# Fitting a minibinder to a Clostridium amidase domain

This site poses a problem of mixed chemistry: built largely from loops, it presents aromatic rings and aliphatic side chains to be covered, alongside lysines and backbone groups that need polar partners. The target is a putative amidase domain-containing protein from Clostridium, and the binder is a helical minibinder of 68 residues. All structures and outcomes here are computed predictions, not laboratory measurements.

Target sequence: MYYNNISAVSYATEYALSPNNKFVYMKPYGKIGGDCASFLSQCLLAGGSRMQYSDLPWFYQSISSSPYYKCPINWSVASSLYWFLMNNSTRSNYGPKGKLLNDISELTLGDLIFFQNSNKKIFHGSIVTSFDGEGTPLISQHTYNGLNVHIRSEYFKDTIYYVRIFI

Starting binder: GSLSKYATFDDLSREDKREFLLWAVYNFLEASGGKEKLTKEKLFDKFVFKSKDEENDEIIEEVLAEFE

Here is the predicted structure of the unmutated complex.
């Protein structure tokens, strides 16, 4: 099974500004968290990844009664998703895996980008969905919801992780 | 970098565990419209972690108290 980056990008493009209501939109608590990791996980699922229920769990399960959904931190938290992708890359699991790219020039459609703050904590993630007329990657994301936007210039002050997905 | 740093809830720092739990409890209450009683067991089931670490129990109780 191979990562279908075009399917992931199509998903991201469709749902970046109009969240898919099959999944709960996870609201930030003050400045904590948000929906960015769950959105990326949805994109990876659309790209052909299979949910993973053991070893390193990564899944989303809708439930007809309260609390209405079940998902682990590897699905819903940006830093946990990043480390899940790195750790899963050494496993024979069916879920998505990540490989670090050397720099921004290696990005292609469907690659993920994770952003670290000045405290060395990964706080946000996005997916490459387009390139502008000068070849600059454009990203799509949740919280805030953005479609084909530029990476915020202040994010370049800290480490950025460019991640190629494989299955 | 360490490949195991944030692979599971138990691998998180105390601060990161606390932040995740604050966010998780908030989203639980929002999803239920405030009508579902939140318990430690329901939180563990919802976010799929198993914990024998008593430190996790302490952090969970601290966070639950914030929402009372």
């Amino acid at each position: 099974m191979y990562y279908n980056n075009i399917s992931a990008v199509s998903y991201a493009t469709e749902y970046a500004l109009s969240p898919n209501n099959k999944f709960v939109y996870m609201k930030p608590y003050g400045k904590i968290g948000g929906d960015c990791a769950s959105f990326l996980s949805q994109c990876l699922l659309a790209g052909g990844s299979r949910m993973q229920y053991s070893d390193l769990p990564w899944f989303y399960q809708s439930i007809s009664s309260s609390p209405y959904y079940k998902c682990p931190i590897n699905w819903s938290v940006a830093s946990s998703l990043y480390w899940f992708l790195m750790n899963n890359s050494t496993r024979s699991n069916y879920g998505p895996k990540g490989k670090l790219l050397n720099d921004i020039s290696e990005l292609t459609l469907g690659d993920l980008i994770f952003f670290q703050n000045s405290n060395k904590k990964i706080f946000h993630g996005s997916i490459v969905t387009s390139f502008d007329g000068e070849g600059t990657p454009l990203i799509s994301q949740h919280t805030y919801n953005g479609l084909n936007v530029h990476i915020r210039s202040e994010y370049f002050k800290d480490t950025i992780y460019y991640v190629r997905i494989f299955i | 970098g360490s490949l195991s740093k944030y692979a599971t809830f138990d691998d998180l720092s105390r601060e990161d565990k606390r932040e995740f739990l604050l966010w998780a409890v908030y989203n639980f209450l929002e999803a239920s419209g405030g009508k579902e009683k939140l318990t430690k067991e329901k939180l563990f089931d919802k976010f799929v972690f198993k914990s024998k670490d008593e430190e996790n129990d302490e952090i969970i109780e601290e966070v639950l108290a914030e929402f009372e």

Each candidate is built from and compared with the template, meaning the best design so far. Changes are always in the binder.

## The first helix and the target loop around Pro67

The first candidate changes alanine 7 to phenylalanine, tryptophan 23 to leucine and lysine 46 to leucine. Binder Ala7 makes a backbone hydrogen bond to target Asn74. Binder Trp23 lies among target Met26, Pro28, Ile32, Gly33 and Ser76 and bonds to the target's Lys27 backbone, while binder Lys46 rests against target Pro67 and Tyr69.

It ranks worse. Phe7 trades its bond for contact with target Trp83, Leu23 covers less surface and cannot replace the indole's hydrogen bond, and Leu46 keeps only a backbone pairing with target Cys71. Any of these losses could contribute.

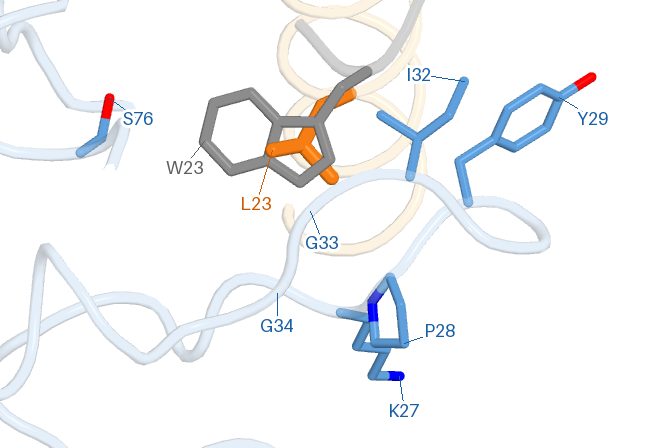
Tryptophan 23 to leucine near target Lys27, Pro28 and Ile32, with the old side chain gray, the new one orange and target residues blue. In every panel, a dashed line is a polar contact in that particular model; the description keeps to bonds found in a majority of the models.

Next come alanine 31 to lysine, lysine 46 to glutamine and phenylalanine 47 to asparagine. Ala31 and Phe47 only graze the target, while Lys46 lies along target Pro67 and Tyr69.

This candidate ranks better and becomes the template. Lys31 reaches target Tyr68, as does binder Glu36, and Gln46 keeps the old contacts while hydrogen-bonding to the target's Pro67 backbone. Asn47 stays peripheral. A closer fit to this loop is the likely reason, though no single change can take the credit.

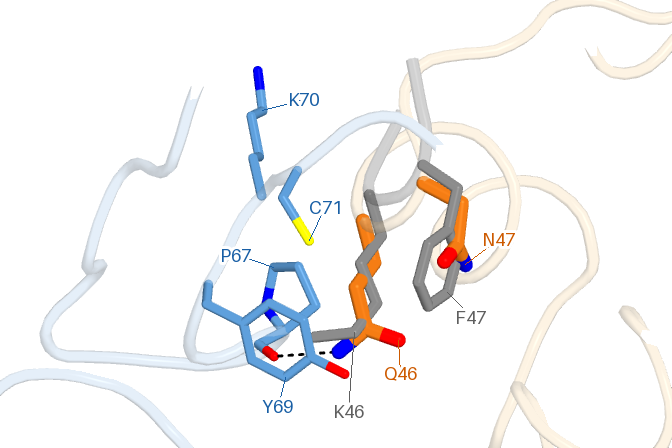
Lysine 46 to glutamine and phenylalanine 47 to asparagine, beside target Pro67, Tyr69 and Cys71.

Lysine 5 to alanine, aspartate 16 to leucine and glutamine 46 to serine follow. The old residues respectively touch target Trp83, form a salt bridge with target Lys121 and hold the Pro67 loop.

The result ranks far lower. Its placement on the target is uncertain, so contacts cannot explain the drop.

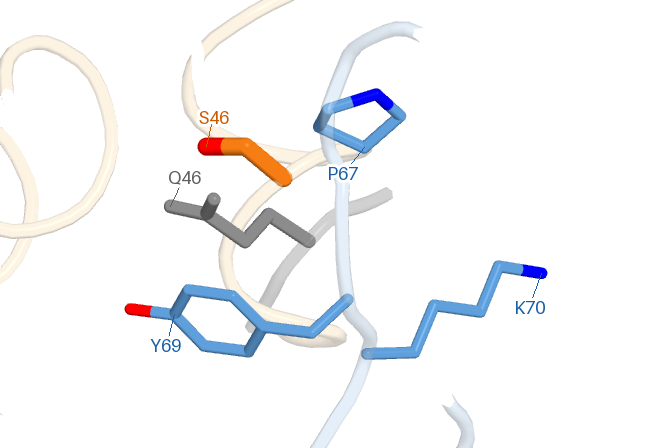
Glutamine 46 to serine, laid onto the template's pose near target Pro67, Tyr69 and Lys70.

Another candidate takes lysine 5 to serine, lysine 31 to alanine and lysine 42 to glutamate. These lysines meet target Trp83, Tyr68 and Ser66, respectively.

It ranks lower. Ser5 and Ala31 only brush the aromatic rings, and Glu42 has no lasting partner. Binder Ser32 picks up target Tyr68, but lysine's long hydrocarbon stem may cover a ring better than small residues can.

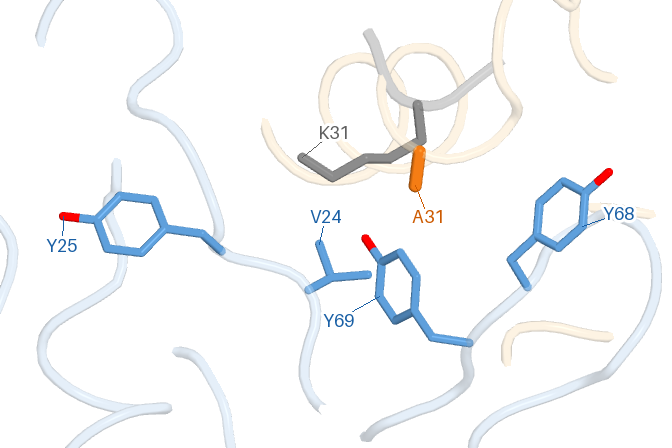
Lysine 31 to alanine, with target Val24, Tyr68 and Tyr69.

## The central aromatics and the binder's N-terminal loop

Phenylalanine 20 to tyrosine comes with tryptophan 23 to valine and valine 48 to leucine. Phe20 covers target Ile73 and Val77, Trp23 spans from target Met26 to Ser76, and Val48 meets target Phe59, Cys71 and Pro72.

The combination ranks worse. Tyr20 keeps the same partners, but Val23 retains only target Ile32 and Leu48 only target Phe59. Lost packing at these two positions is a plausible cause.

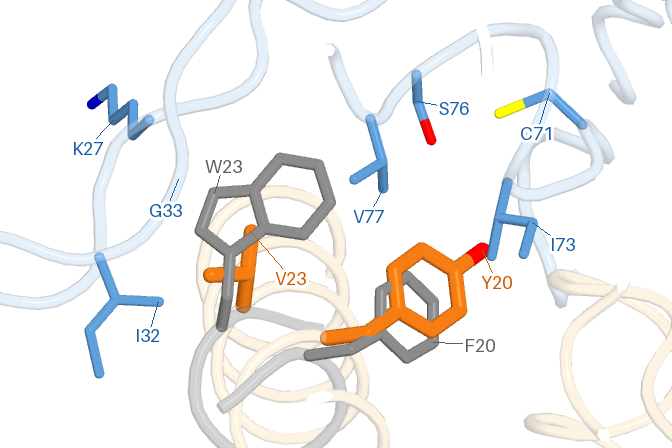
Tryptophan 23 to valine and phenylalanine 20 to tyrosine, among target Ile32, Ile73, Ser76 and Val77.

The next changes are lysine 5 to tyrosine, tyrosine 6 to aspartate and glutamate 36 to leucine. Lys5 leans on target Trp83, Tyr6 has no stable contact in this template, and Glu36 hydrogen-bonds to target Ser66 and Tyr68.

This design ranks lower. Tyr5 engages target Asn87, while Asp6 makes only faint contact. Leucine cannot supply the glutamate's hydrogen bonds, which may outweigh that gain.

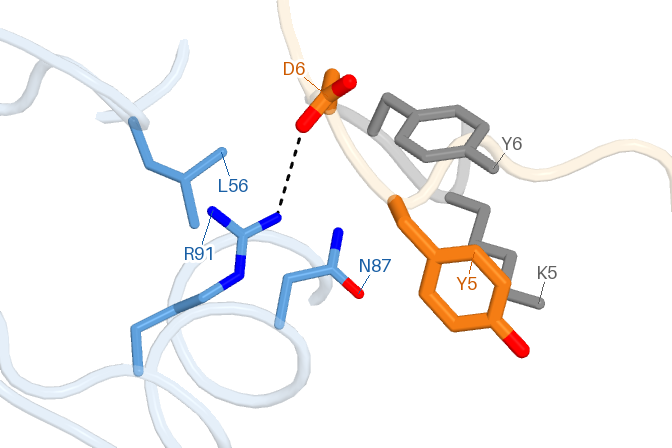
Lysine 5 to tyrosine and tyrosine 6 to aspartate near target Leu56, Asn87 and Arg91, with the old binder laid onto the new pose.

Lysine 5 to tyrosine now accompanies lysine 42 to aspartate and aspartate 45 to valine. In the template, Lys5 touches target Trp83, Lys42 bonds to target Ser66, and Asp45 pairs with target Lys70.

The candidate ranks far worse. Tyr5 keeps its partner and adds a backbone bond to target Asn87, but Asp42 disengages and Val45 cannot form the salt bridge. Binder Phe28 also leaves target Pro67, suggesting a looser hold on that loop.

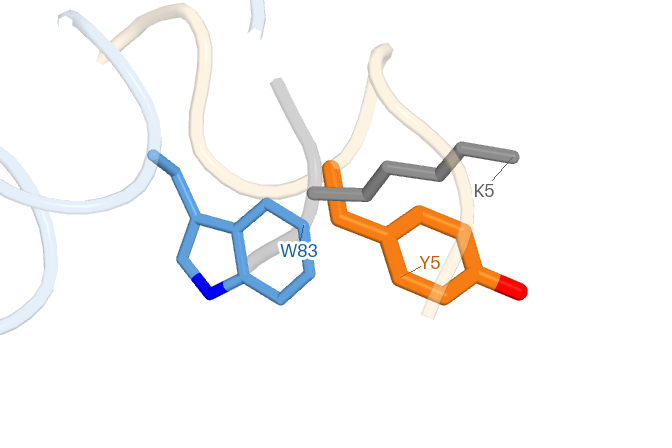
Lysine 5 to tyrosine against target Trp83.

Tyrosine 6 to histidine, threonine 8 to lysine and leucine 12 to alanine all fall in the N-terminal loop. Tyr6 lacks a steady partner, and the others skim target Ile73.

Together they rank far lower, with no reliable bound arrangement. The sparse original contacts do not explain this; the residues may help shape the binder itself.

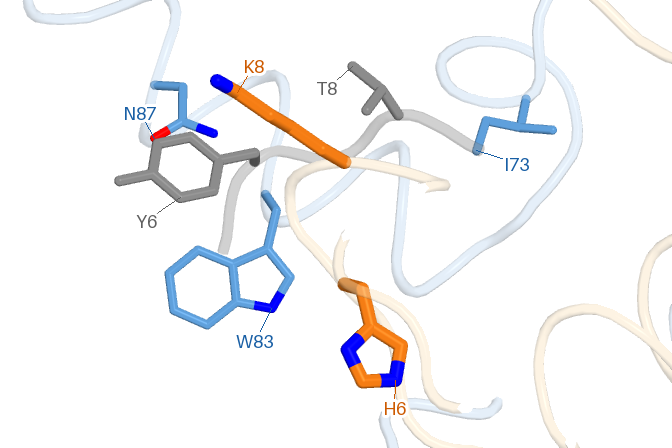
Tyrosine 6 to histidine and threonine 8 to lysine, laid onto the template's pose near target Ile73, Trp83 and Asn87.

## From target Ser66 to Asn87

One candidate combines asparagine 27 to histidine, lysine 31 to glutamate and glutamate 36 to arginine. Binder Asn27 touches target Met26 and bonds to the backbone of target Lys27. Lys31 and Glu36 share target Tyr68, and Glu36 also reaches target Ser66.

It ranks worse. His27 bonds to target Tyr69 instead, Glu31 shifts to target Val24, and Arg36 finds no stable partner. Binder Glu30 also loses its salt bridge to target Lys27. The new contacts apparently do not repay the disrupted polar network.

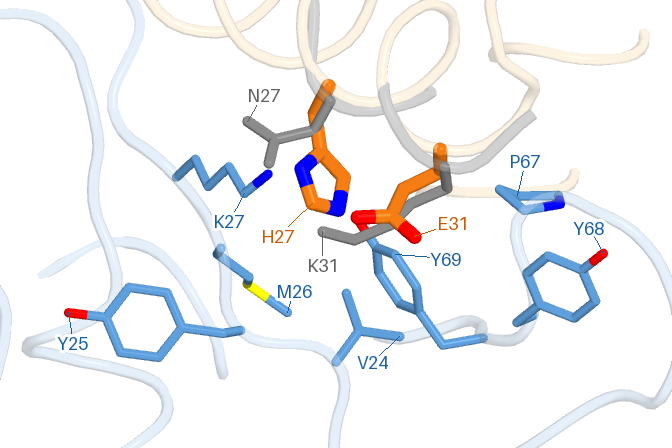
Asparagine 27 to histidine and lysine 31 to glutamate, near target Val24, Met26, Tyr68 and Tyr69.

Then come lysine 5 to leucine, phenylalanine 20 to isoleucine and glutamine 46 to phenylalanine. Lys5 meets target Trp83, Phe20 covers target Ile73 and Val77, and Gln46 bonds to the target backbone at Pro67 and Cys71.

This set ranks lower. Leu5 loses its contact and Ile20 keeps only target Val77. Phe46 still lies against the loop but without hydrogen bonds, and binder Asp45 loses its salt bridge. Packing alone may be insufficient along this exposed backbone.

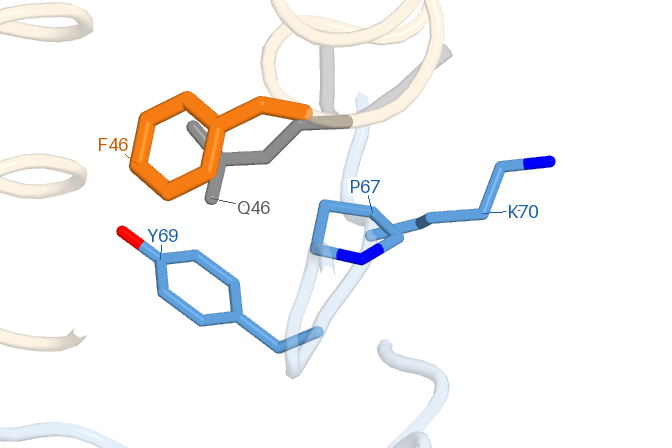
Glutamine 46 to phenylalanine beside target Pro67, Tyr69 and Lys70.

Alanine 7 to leucine is joined by lysine 42 to methionine and phenylalanine 49 to isoleucine. Ala7 has its backbone bond to target Asn74, Lys42 bonds to target Ser66, and Phe49 has no persistent contact.

The candidate ranks far better and becomes the template. Leu7 preserves the backbone bond and reaches target Leu56 and Asn87. Met42 only brushes the target, Ile49 stays unengaged, and binder Gln46 gains a bond to the target's Tyr69 backbone. The leucine's added coverage is a plausible reason, although the other changes may help position the second helix.

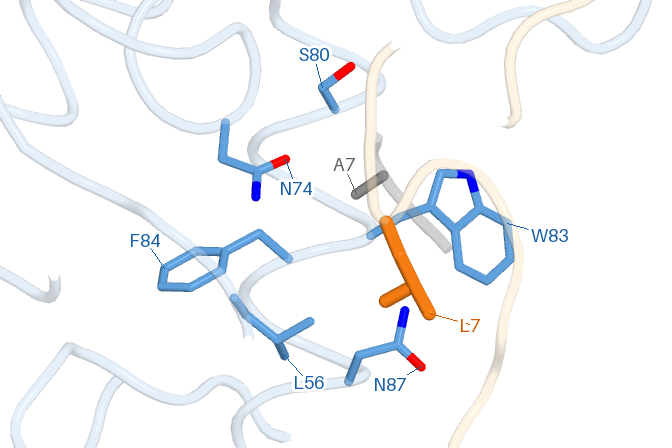
Alanine 7 to leucine among target Leu56, Asn74, Trp83 and Asn87.

## The target's lysines and their neighboring surfaces

The next candidate changes glutamate 30 to threonine, aspartate 45 to asparagine and phenylalanine 67 to histidine. The acids pair with target Lys27 and Lys70, respectively, and binder Phe67 rests on target Tyr29.

It ranks lower. Thr30 still touches its lysine and Asn45 hydrogen-bonds to the other, but neither offers a negative charge, and His67 loses the tyrosine. Both charge pairing and aromatic contact may matter.

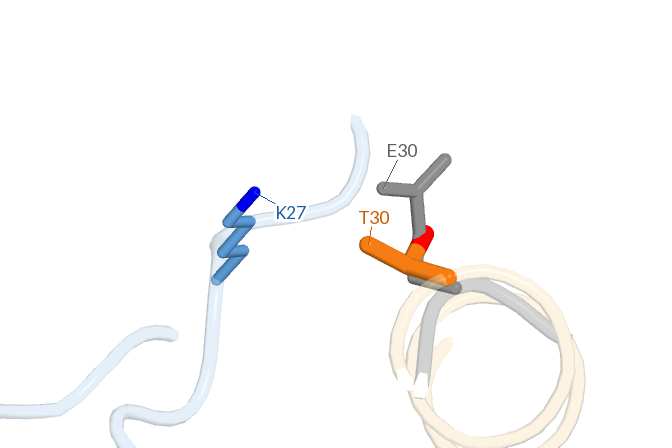
Glutamate 30 to threonine beside target Lys27.

Tyrosine 6 to threonine, tryptophan 23 to leucine and lysine 31 to phenylalanine come next. In this template Tyr6 contacts target Trp83, Trp23 fills its site by target Pro28, and Lys31 meets target Val24 and Tyr68.

The design ranks worse. Thr6 makes only glancing contacts, Leu23 keeps just target Pro28 and Gly33, and Phe31 exchanges target Tyr68 for Pro67. Leucine again seems a poor substitute for the broad, hydrogen-bonding indole.

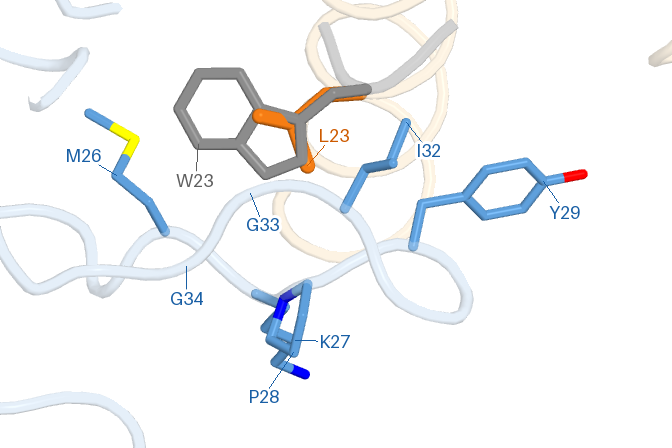
Tryptophan 23 to leucine near target Met26, Pro28, Ile32 and Gly33.

Another set is leucine 7 to alanine, glutamine 46 to lysine and valine 48 to glycine. Leu7 touches target Leu56 and Asn87, Gln46 holds the target's Pro67 loop, and Val48 sits against target Phe59, Lys70 and Pro72.

It ranks far lower. Here Lys46 reproduces the glutamine's contacts, whereas Ala7 keeps only its backbone bond and Gly48 loses steady contact. That points toward the missing aliphatic side chains, and perhaps glycine's flexibility.

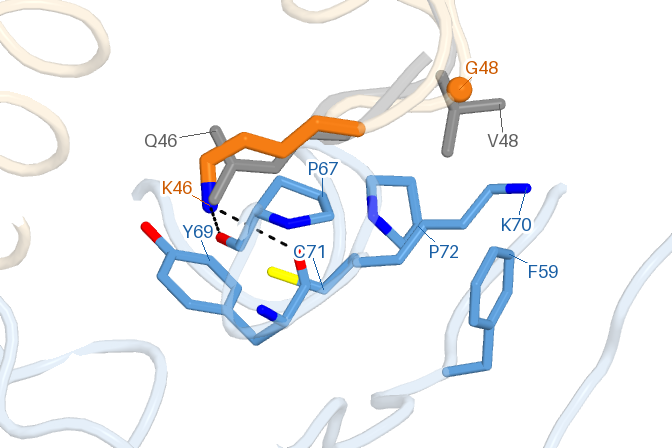
Glutamine 46 to lysine and valine 48 to glycine, with target Phe59, Pro67, Tyr69 and Pro72.

Threonine 8 to valine accompanies tryptophan 23 to lysine and aspartate 45 to valine. Thr8 grazes target Ile73, Trp23 spreads over the target's Met26 to Gly34 loop, and Asp45 pairs with target Lys70.

This candidate ranks far worse. Val8 remains marginal, and Lys23 bonds to the target backbone at Gly34 and Ser76 but keeps close packing only with target Ile32. Val45 forfeits the salt bridge, and binder Gln46 loses its side-chain bonds. The new polar contacts probably cannot offset losses in both regions.

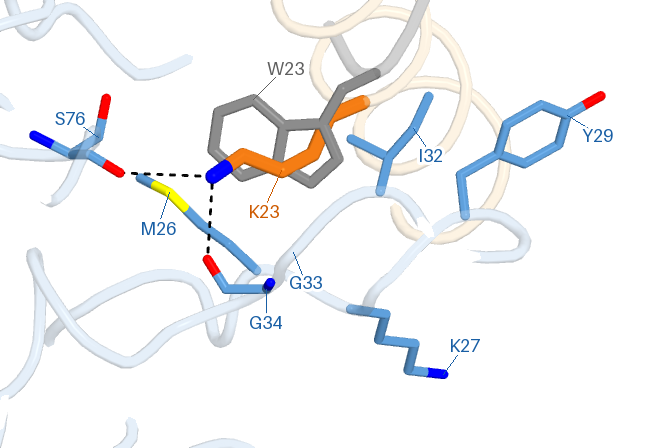
Tryptophan 23 to lysine among target Lys27, Ile32, Gly34 and Ser76.

Leucine 12 to glutamate comes with glutamate 30 to leucine and asparagine 47 to methionine. Leu12 touches target Ile73, Glu30 pairs with target Lys27, and Asn47 skims target Cys71 to Ile73.

The result ranks lower. Glu12 puts a charge against the nonpolar isoleucine, Leu30 touches the lysine without a salt bridge, and Met47 adds little. Binder Leu7 and Glu19 also lose their polar links to target Asn74 and Lys121. Poorer matching of polarity is a likely cause.

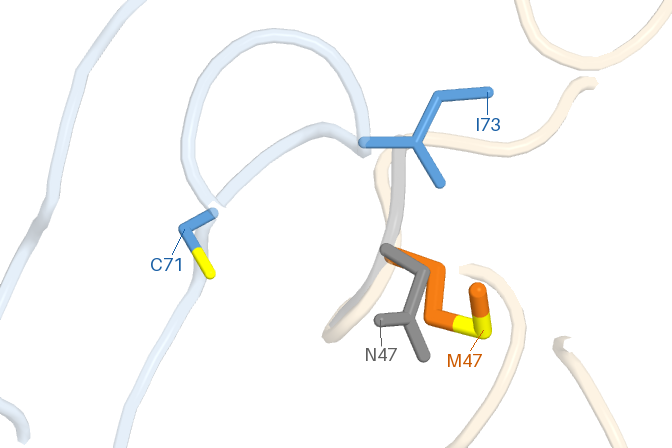
Asparagine 47 to methionine beside target Cys71 and Ile73.

## The whole interface

The best design is the template carrying Leu7, Lys31, Met42, Gln46, Asn47 and Ile49. It ranks far higher than the start, and its interface is predicted with confidence.

Final binder: GSLSKYLTFDDLSREDKREFLLWAVYNFLEKSGGKEKLTKEMLFDQNVIKSKDEENDEIIEEVLAEFE

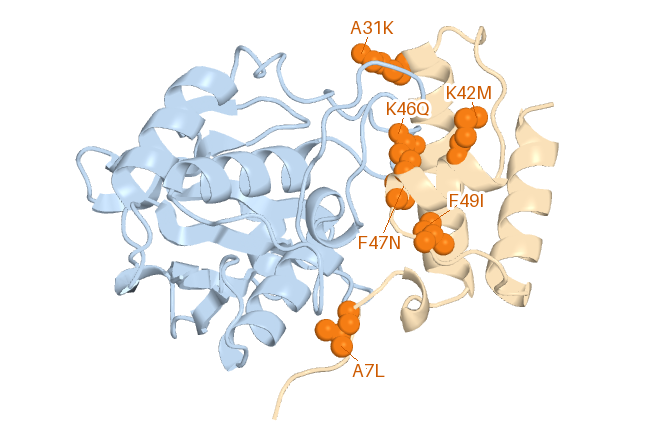
The final complex, with the target pale blue, the binder pale orange and side chains that differ from the start as orange spheres.

The predictions favor an aromatic center on the binder's first helix. Trp23 covers the target's Met26 to Gly34 loop and bonds to its backbone, while Phe20 covers target Ile73 and Val77. Aliphatic side chains suit the flanks: binder Leu7 by target Leu56, Leu12 by target Ile73, and Val48 by target Phe59.

Around these, the predictions favor hydrogen-bond donors facing the target backbone, as binder Asn27 and Gln46 do, along with binder Lys31 and Glu36 at target Tyr68. Acids belong opposite the target's lysines: Glu30 at target Lys27, Asp45 at target Lys70, and Asp16 and Glu19 at target Lys121.

Because the changes come in groups, each preference is an inference. The pattern argues against replacing Trp23, shrinking the aliphatic flanks, removing the paired acids, or putting purely nonpolar side chains where the target offers hydrogen bonds.